Engineer: The target is the chaperone modulator CbpM from Alteromonadales: MSETLLIISFEELCHIEQLSKDMIIEVIDYGIAEPVSGDNTRNWVFDTNSVRWVKKAITLYSQLELDWIAVAMIVELLKQKEKLTEENENLQRRLMRF

The starting antibody Fv is: VH: QVQLQESGPGLVKPSETLSLTCTVSGFSLKFYSLHWVRQAPGKGLEWLGVIFAFGSTSYNTPFTSRLTISVDTSKNQFSLKLSSVTAADTAVYYCARKGNSAFDHWGQGTLVTVSS VL: EIVLTQSPDFQSVTPKEKVTITCRASQSVSKYLHWYQQKPDQSPKLLIKHASTLESGIPSRFSGSGSGTDFTLTINSLEAEDAATYYCQQSLDYPYTFGQGTKLEIK

Backbone model:
């Protein structure tokens, strides 16, 4: 649930989501997602939002056979699109008359 | 074109802090992790640490108490500070960019000598 | 931490011979093992990434193989310009580590 903050460790993320350890490290190295805390792979912690972007990035990388820099640019654009969509919806609600 | 260039003083006195800067161009710091690697004379390569695009760092175990890596994105620079140096810290210091899992671009290296 | 052990430490080789350098990891690194060449007074240069993928601009006489813990760099028909020190490096987990290096000299 997007309103419930789920916190998982790097090892839990690899196990539960069946994600490749190396691909998660690439996602972090390219700045596509970031852990919410931790100073190395053994103590990195992720929340629901960071897990979502990790999974999206790995999907783009593997299914579209993209290089990581292309994935990073696509995810940045997707994040910007989400922000602009939310702002548009907020402005439309403010312009409504009842 | 990707370029990395190390700079800093070539001589540092024992117990002082070694301070180096890597100036980068031809790629965005927003999308790459940046690494420091050193090589003592006649010895192999030693990975020191990384700074991620989001500003977090990870250091090699022997250096966790002495090493600080930082970035200044407005100047396209990242830095290394190694405190309490000894003769064992004499080395060529390289900055490197990680691309496609490997260090695909390296600076030229700068020799730092720790001597009285 | 993942320790990489190269073999041999040093080799003196006749031109046009085949050279094989090995790298053994203390635990599996999957395919996240890379090879670098370093000539005297130069920065390391990436040769092979992901165990077997040749970097752009590297001569085809260089090849890499292996997965998991045992990796090999091969130079078919050694040339004089290949005199250098070669390093393996793993990128599976932090801290990143290098092998101790293998120095090749030409007879």
């Amino acid at each position: 649930m997007s309103e419930t903050l789920l916190i998982i460790s790097f090892e839990e993320l690899c196990h539960i989501e069946q994600l490749s350890k190396d691909m998660i490290i690439e996602v972090i190295d390219y700045g596509i997602a970031e852990p919410v805390s931790g100073d190395n792979t053994r103590n990195w912690v992720f929340d629901t939002n960071s897990v979502r972007w990790v999974k999206k990035a790995i999907t783009l990388y593997s299914q579209l056979e993209l290089d990581w820099i292309a994935v990073a640019m696509i995810v940045e654009l997707l994040k910007q699109k989400e922000k602009l969509t939310e702002e548009n919806e907020n402005l439309q609600r403010r312009l409504m008359r009842f | 074109q990707v370029q990395l260039q190390e700079s800093g003083p070539g001589l540092v006195k024992p117990s002082e802090t070694l301070s180096l800067t890597c100036t980068v161009s031809g790629f965005s710091l927003k999308f790459y992790s940046l690494h420091w690697v050193r090589q003592a004379p006649g010895k192999g390569l030693e990975w020191l640490g990384v700074i991620f695009a989001f500003g977090s760092t990870s250091y090699n175990t022997p250096f966790t108490s002495r090493l600080t890596i930082s970035v200044d994105t407005s100047k396209n620079q990242f830095s290394l500070k190694l405190s309490s140096v000894t003769a064992a810290d004499t080395a060529v210091y390289y900055c490197a960019r990680k691309g496609n899992s490997a260090f695909d671009h390296w600076g030229q290296g700068t020799l730092v000598t720790v001597s009285s | 931490e993942i320790v990489l052990t190269q073999s041999p430490d040093f080799q003196s080789v006749t031109p046009k011979e085949k050279v094989t350098i090995t790298c053994r990891a203390s635990q599996s690194v999957s395919k996240y093992l890379h090879w670098y060449q370093q000539k005297p007074d130069q920065s390391p240069k990436l040769l092979i990434k992901h165990a077997s993928t040749l970097e752009s601009g590297i001569p085809s006489r260089f090849s890499g193989s292996g997965s998991g813990t045992d990796f090999t760099l091969t130079i078919n028909s050694l040339e004089a310009e290949d005199a250098a020190t070669y390093y393996c490096q793993q990128s599976l987990d932090y801290p990143y580590t290098f092998g101790q290096g293998t120095k090749l000299e030409i007879k």

Where do they meet?

Analyst: Every structure and outcome here is computed, not measured. HC and LC mark the antibody's heavy and light chains, each numbered sequentially; unprefixed residues are the target's. The site is largely acidic. One helix presents Asp22, Glu26 and Asp29, a loop runs through Glu34 to Trp44, and another helix offers nonpolar Ile69, Ala72 and Met73.

Engineer: What does HC Ser33Asp do in CDR-H1?

Analyst: It gives a large predicted loss. The serine lies against Asp29, their backbones hydrogen-bonded. The mutant has no reliable pose, but repulsion between neighboring carboxylates is a plausible cause.

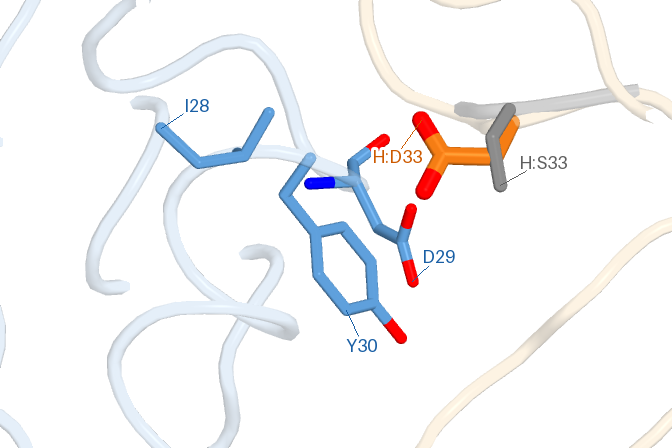
HC Ser33Asp overlaid on the earlier pose near Asp29, with the old side chain gray, the new orange and target residues blue. Here and below, any dashes link polar atoms that lie close in one sampled model; only those that persist from model to model count as bonds in the text.

Engineer: And HC Ser33Arg, HC Ser58His and HC Asn100Glu, one in each heavy-chain CDR?

Analyst: Predicted affinity is lower. In the current lead, these positions respectively contact Asp29, graze Asp39 and Asn40, and hydrogen-bond to Tyr30. The mutant cannot be placed confidently, and no single mutation can be blamed.

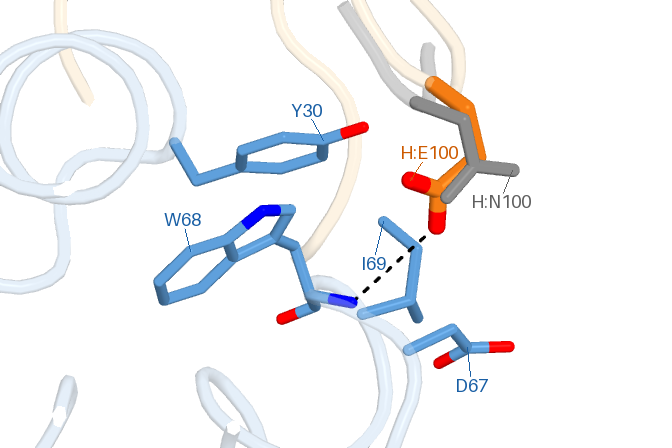
HC Asn100Glu with Tyr30, Asp67 and Trp68.

Engineer: What about HC Asn100Ser alone, in CDR-H3?

Analyst: It is expected to be a much weaker binder. The asparagine bonds to Tyr30 through its backbone, which serine could also do, so that contact doesn't explain the result. The new pose is uncertain.

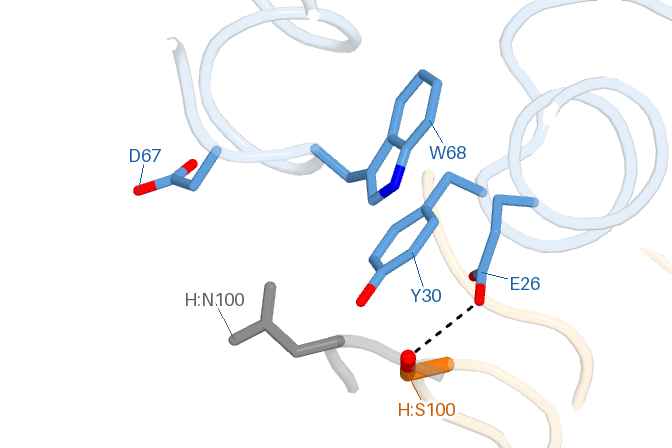
HC Asn100Ser with Glu26, Tyr30 and Trp68.

Engineer: How do HC Phe31Asn, HC Phe54Lys and LC Tyr94Asn fare together?

Analyst: They are predicted to be very harmful. HC Phe31 covers the nonpolar helix patch, HC Phe54 rests on Ile28, Glu34 and Pro35, and LC Tyr94 hydrogen-bonds to Asp29. No dependable pose emerges, perhaps because removing three rings sacrifices too much packing.

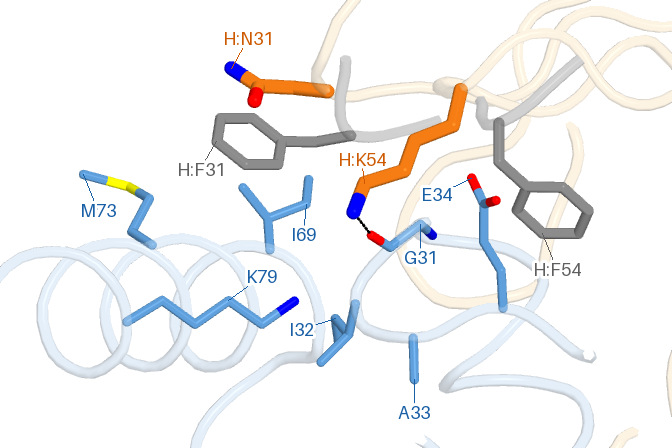
HC Phe54Lys and HC Phe31Asn with Glu34, Ile69 and Met73.

Engineer: And HC Phe31Trp, in CDR-H1?

Analyst: Predicted affinity is far lower. Phenylalanine fits against Ile69, Ala72 and Met73. The larger indole may not suit that surface, though its placement is unresolved.

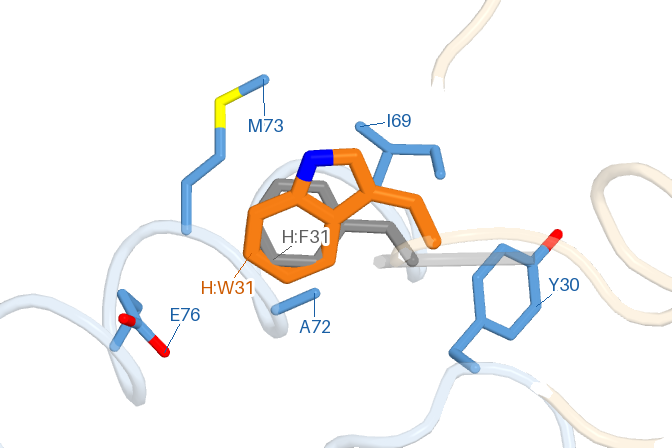
HC Phe31Trp with Ile69, Ala72 and Met73.

Engineer: What of HC Ser33Leu, HC Ser56Pro and HC Ser101Asp?

Analyst: The combination is predicted to diminish binding sharply. HC Ser101 in CDR-H3 hydrogen-bonds to Glu26, which aspartate could repel. Leucine might crowd Asp29, and proline restricts a backbone that skims Gly38. Without a trustworthy pose, these remain possibilities.

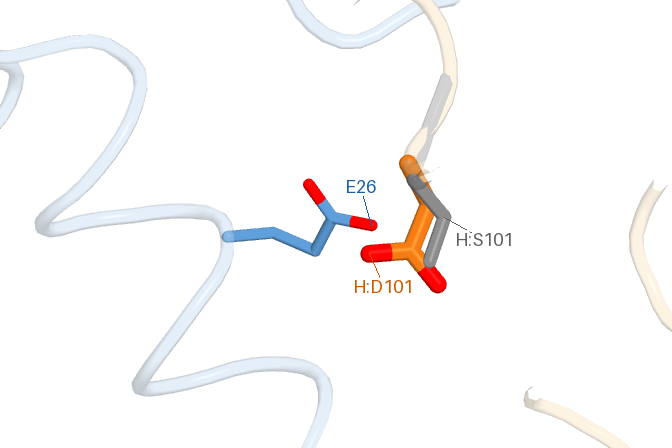
HC Ser101Asp overlaid on the earlier pose beside Glu26.

Engineer: How does HC Lys98Arg do in CDR-H3?

Analyst: It is predicted to be harmless but no improvement, so lysine stays. Arginine keeps the salt bridge to Asp29 and adds one to Glu26, while HC Phe52 loses contact with Ile28 and Trp44. Those changes may cancel.

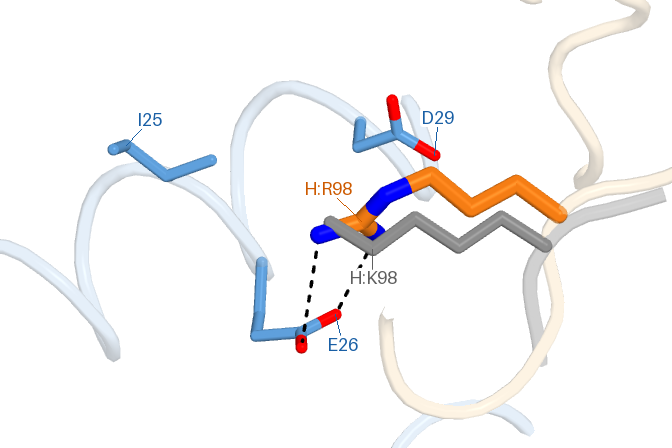
HC Lys98Arg with Glu26 and Asp29.

Engineer: And HC Phe52Val, in CDR-H2?

Analyst: A large predicted loss follows. The ring lies against Ile28, Asp29 and Trp44. Valine is probably too short to span them, and the mutant finds no convincing pose.

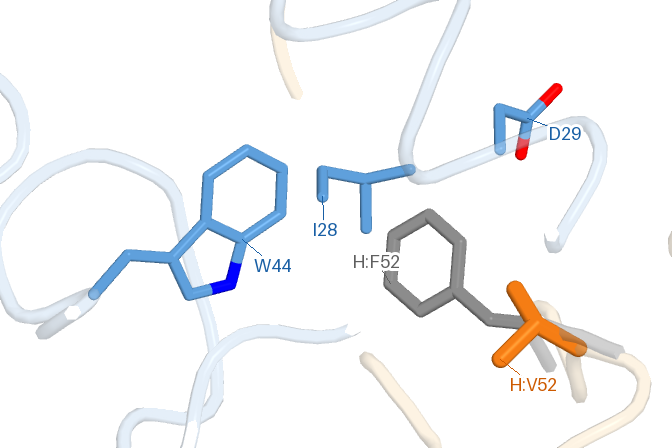
HC Phe52Val with Ile28, Asp29 and Trp44.

Engineer: What happens with HC Asn100Trp?

Analyst: It is predicted to be very harmful. The pose is too uncertain to say whether the backbone bond to Tyr30 survives. Since small serine also fares badly, bulk alone is no explanation; loop shape may matter.

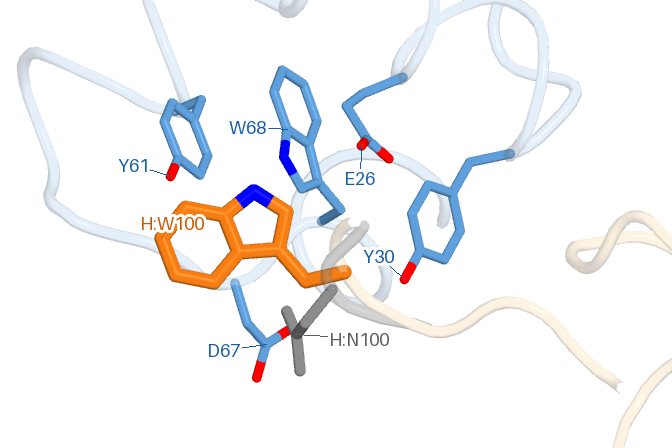
HC Asn100Trp with Tyr30, Tyr61 and Trp68.

Engineer: How about HC Ser33Tyr, HC Thr57His and LC Tyr94Leu?

Analyst: This mutant is expected to be a far weaker binder. Leucine in CDR-L3 lacks the hydroxyl for bonding to Asp29, and the incoming tyrosine could crowd that same aspartate. HC Thr57 only brushes Asp39. The new contacts are unresolved, and the effects inseparable.

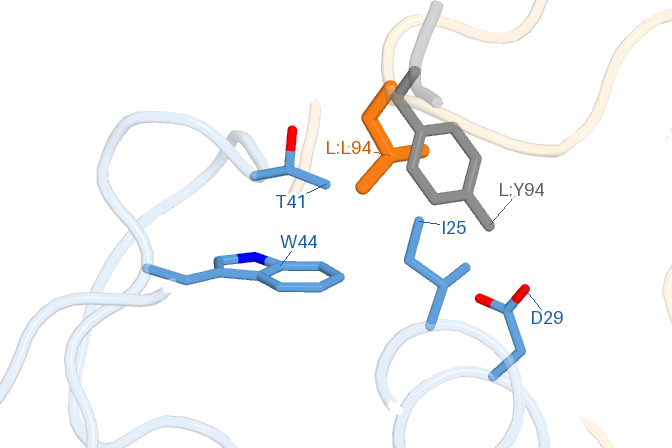
LC Tyr94Leu with Asp29, Thr41 and Trp44.

Engineer: And HC Phe54Tyr, HC Ser56Asn and LC Leu92Arg?

Analyst: Predicted affinity is much lower. The phenylalanine packs against Ile28, Glu34 and Pro35, while the serine lightly touches Gly38 and the leucine grazes Asp22 and Ile25. With no credible new pose, the contacts offer no clear cause.

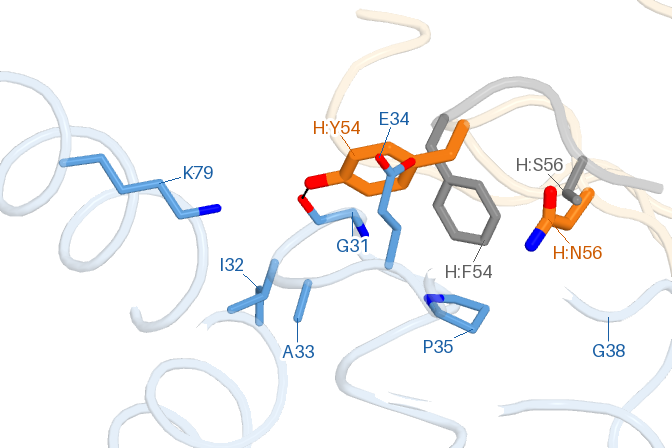
HC Phe54Tyr and HC Ser56Asn with Glu34, Pro35 and Gly38.

Engineer: What does LC Tyr96Leu do in CDR-L3?

Analyst: It is predicted to boost binding, and this mutant becomes the current lead. Tyrosine's hydrogen bond to Asp29 disappears, leucine makes no persistent contact, and HC Ser101 loses its backbone bond to Glu26. However, HC Phe54 gains packing with Gly31 and Ala33, and LC Leu92 with Lys21. The smaller side chain may let the surrounding loops settle more favorably.

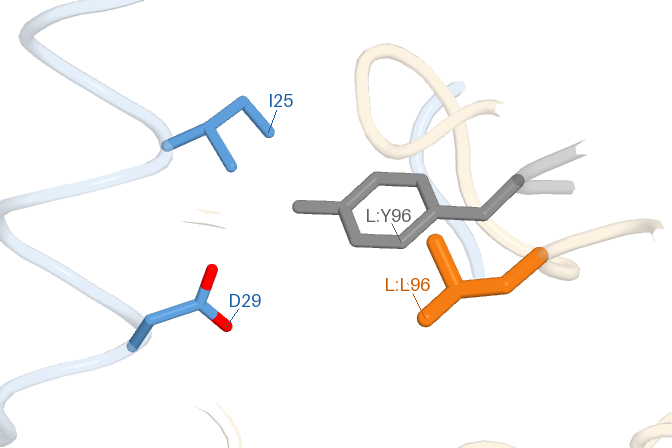
LC Tyr96Leu with Ile25 and Asp29.

Engineer: On that background, what about HC Ser33Arg, HC Ser56Asn and HC Asn100His?

Analyst: They bring a predicted gain, and all three join the current lead. Arginine stays against Asp29 and bonds to its backbone through the side chain. Where HC Ser56 hydrogen-bonds to Glu34, asparagine does so through its backbone, packs there too, and reaches the Gly38 backbone. Histidine preserves the Tyr30 bond.

HC Ala53 and HC Phe54 also gain backbone bonds to Glu34, which may outweigh a lost bond between HC Ser101 and Glu26. Both HC Ser33Arg and HC Ser56Asn appear in earlier losing combinations, so context seems to matter.

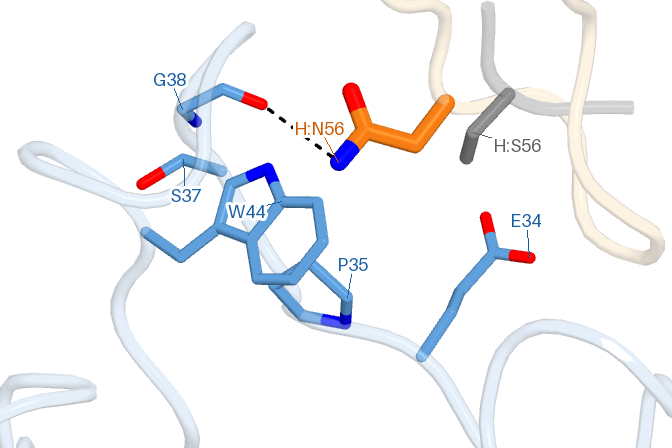
HC Ser56Asn with Glu34, Pro35 and Gly38.

Engineer: And HC Gly99Lys, in CDR-H3?

Analyst: It is predicted to diminish binding. Either residue only grazes Tyr30. HC Ser101 regains its Glu26 bond, but HC Phe54 loses Ile32 and HC Asn56 loses its Gly38 bond. Replacing flexible glycine may shift the fit without giving the new charge a partner.

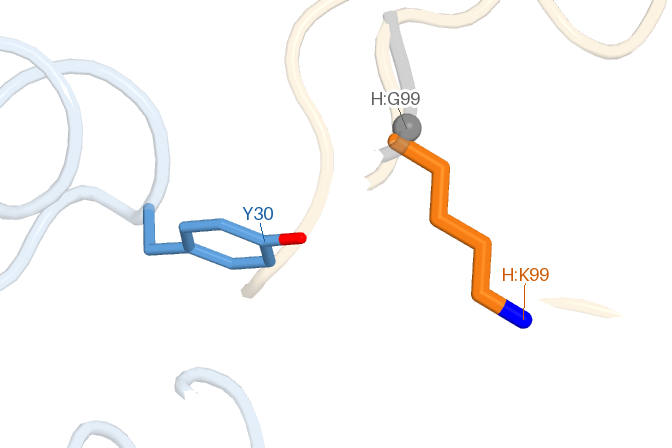
HC Gly99Lys with Tyr30.

Engineer: What about HC Phe31Leu, HC Ser58Gly and HC Tyr59Pro?

Analyst: The result is a predicted loss. Leucine keeps Ala72 and Met73 but misses Ile69, glycine gives up serine's bond to the Asp39 backbone, and proline loses tyrosine's light touch there. HC Arg33 gains a salt bridge to Glu34, apparently too little compensation.

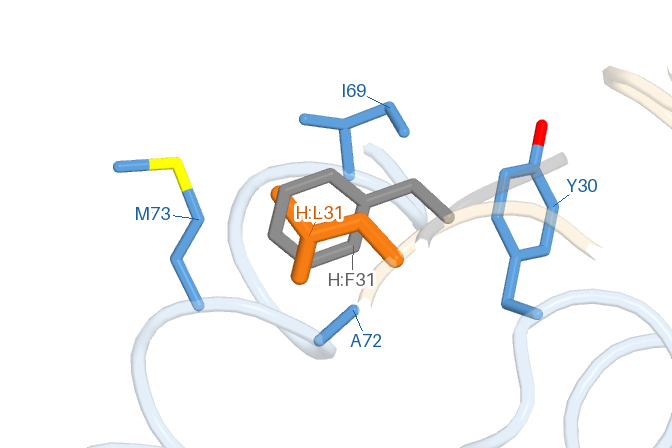
HC Phe31Leu with Ile69, Ala72 and Met73.

Engineer: How do HC Phe54Lys, HC Tyr59Asn and LC Ser30Met fare?

Analyst: Together they are predicted to be helpful, and they enter the current lead. Lysine gives up packing with Ile32 and Ala33 but keeps the packing and backbone bond with Glu34. Its charge may suit that acidic neighbor, although no salt bridge appears. Asparagine adds a backbone bond to Asp39, and methionine in CDR-L1 reaches Asp22, where serine has no lasting contact. HC Ser58 gains contacts with Gly38 and Asp39, while two other backbone bonds to Glu34 go. The credit belongs to the set.

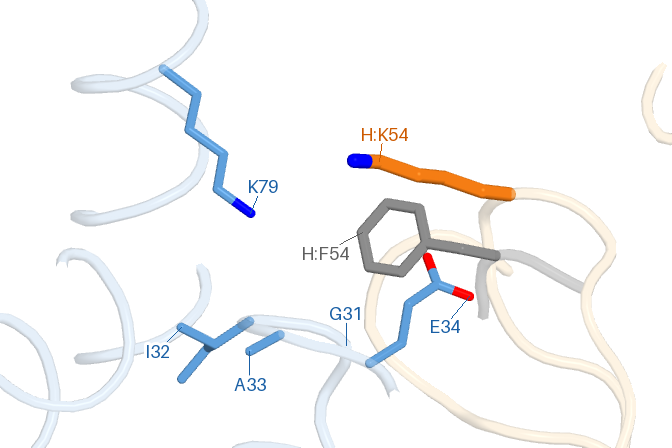
HC Phe54Lys with Ile32, Ala33 and Glu34.

Engineer: Which design is best overall?

Analyst: This one, with far higher predicted affinity than the start. It carries HC Ser33Arg, HC Phe54Lys, HC Ser56Asn, HC Tyr59Asn, HC Asn100His, LC Ser30Met and LC Tyr96Leu, and its interface is confidently modelled: VH: QVQLQESGPGLVKPSETLSLTCTVSGFSLKFYRLHWVRQAPGKGLEWLGVIFAKGNTSNNTPFTSRLTISVDTSKNQFSLKLSSVTAADTAVYYCARKGHSAFDHWGQGTLVTVSS VL: EIVLTQSPDFQSVTPKEKVTITCRASQSVMKYLHWYQQKPDQSPKLLIKHASTLESGIPSRFSGSGSGTDFTLTINSLEAEDAATYYCQQSLDYPLTFGQGTKLEIK

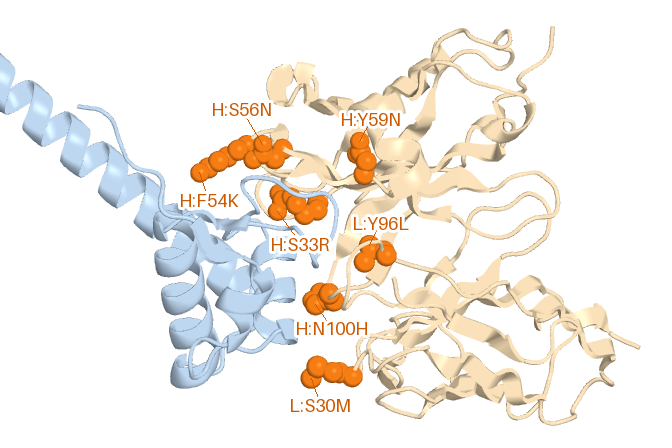
The final complex, with the target pale blue, the binder pale orange and mutated side chains as orange spheres.

Engineer: What does this target want from a binder?

Analyst: The predictions favor phenylalanine at HC 31 for the Ile69, Ala72 and Met73 patch, and at HC 52 beside Ile28. They favor positive or hydrogen-bonding partners around Asp29: HC Lys98, HC Arg33 and LC Tyr94. CDR-H2 follows the loop from Glu34 to Asp39, largely through backbone hydrogen bonds and polar HC Asn56 and HC Ser58. Salt bridges join HC Lys30 to Glu76 and LC Asp93 to Lys21, and leucine is preferred to tyrosine at LC 96.

They disfavor aspartate at HC 33, tryptophan at HC 31, valine at HC 52, lysine at HC 99, and serine or tryptophan at HC 100, where asparagine and histidine are accommodated.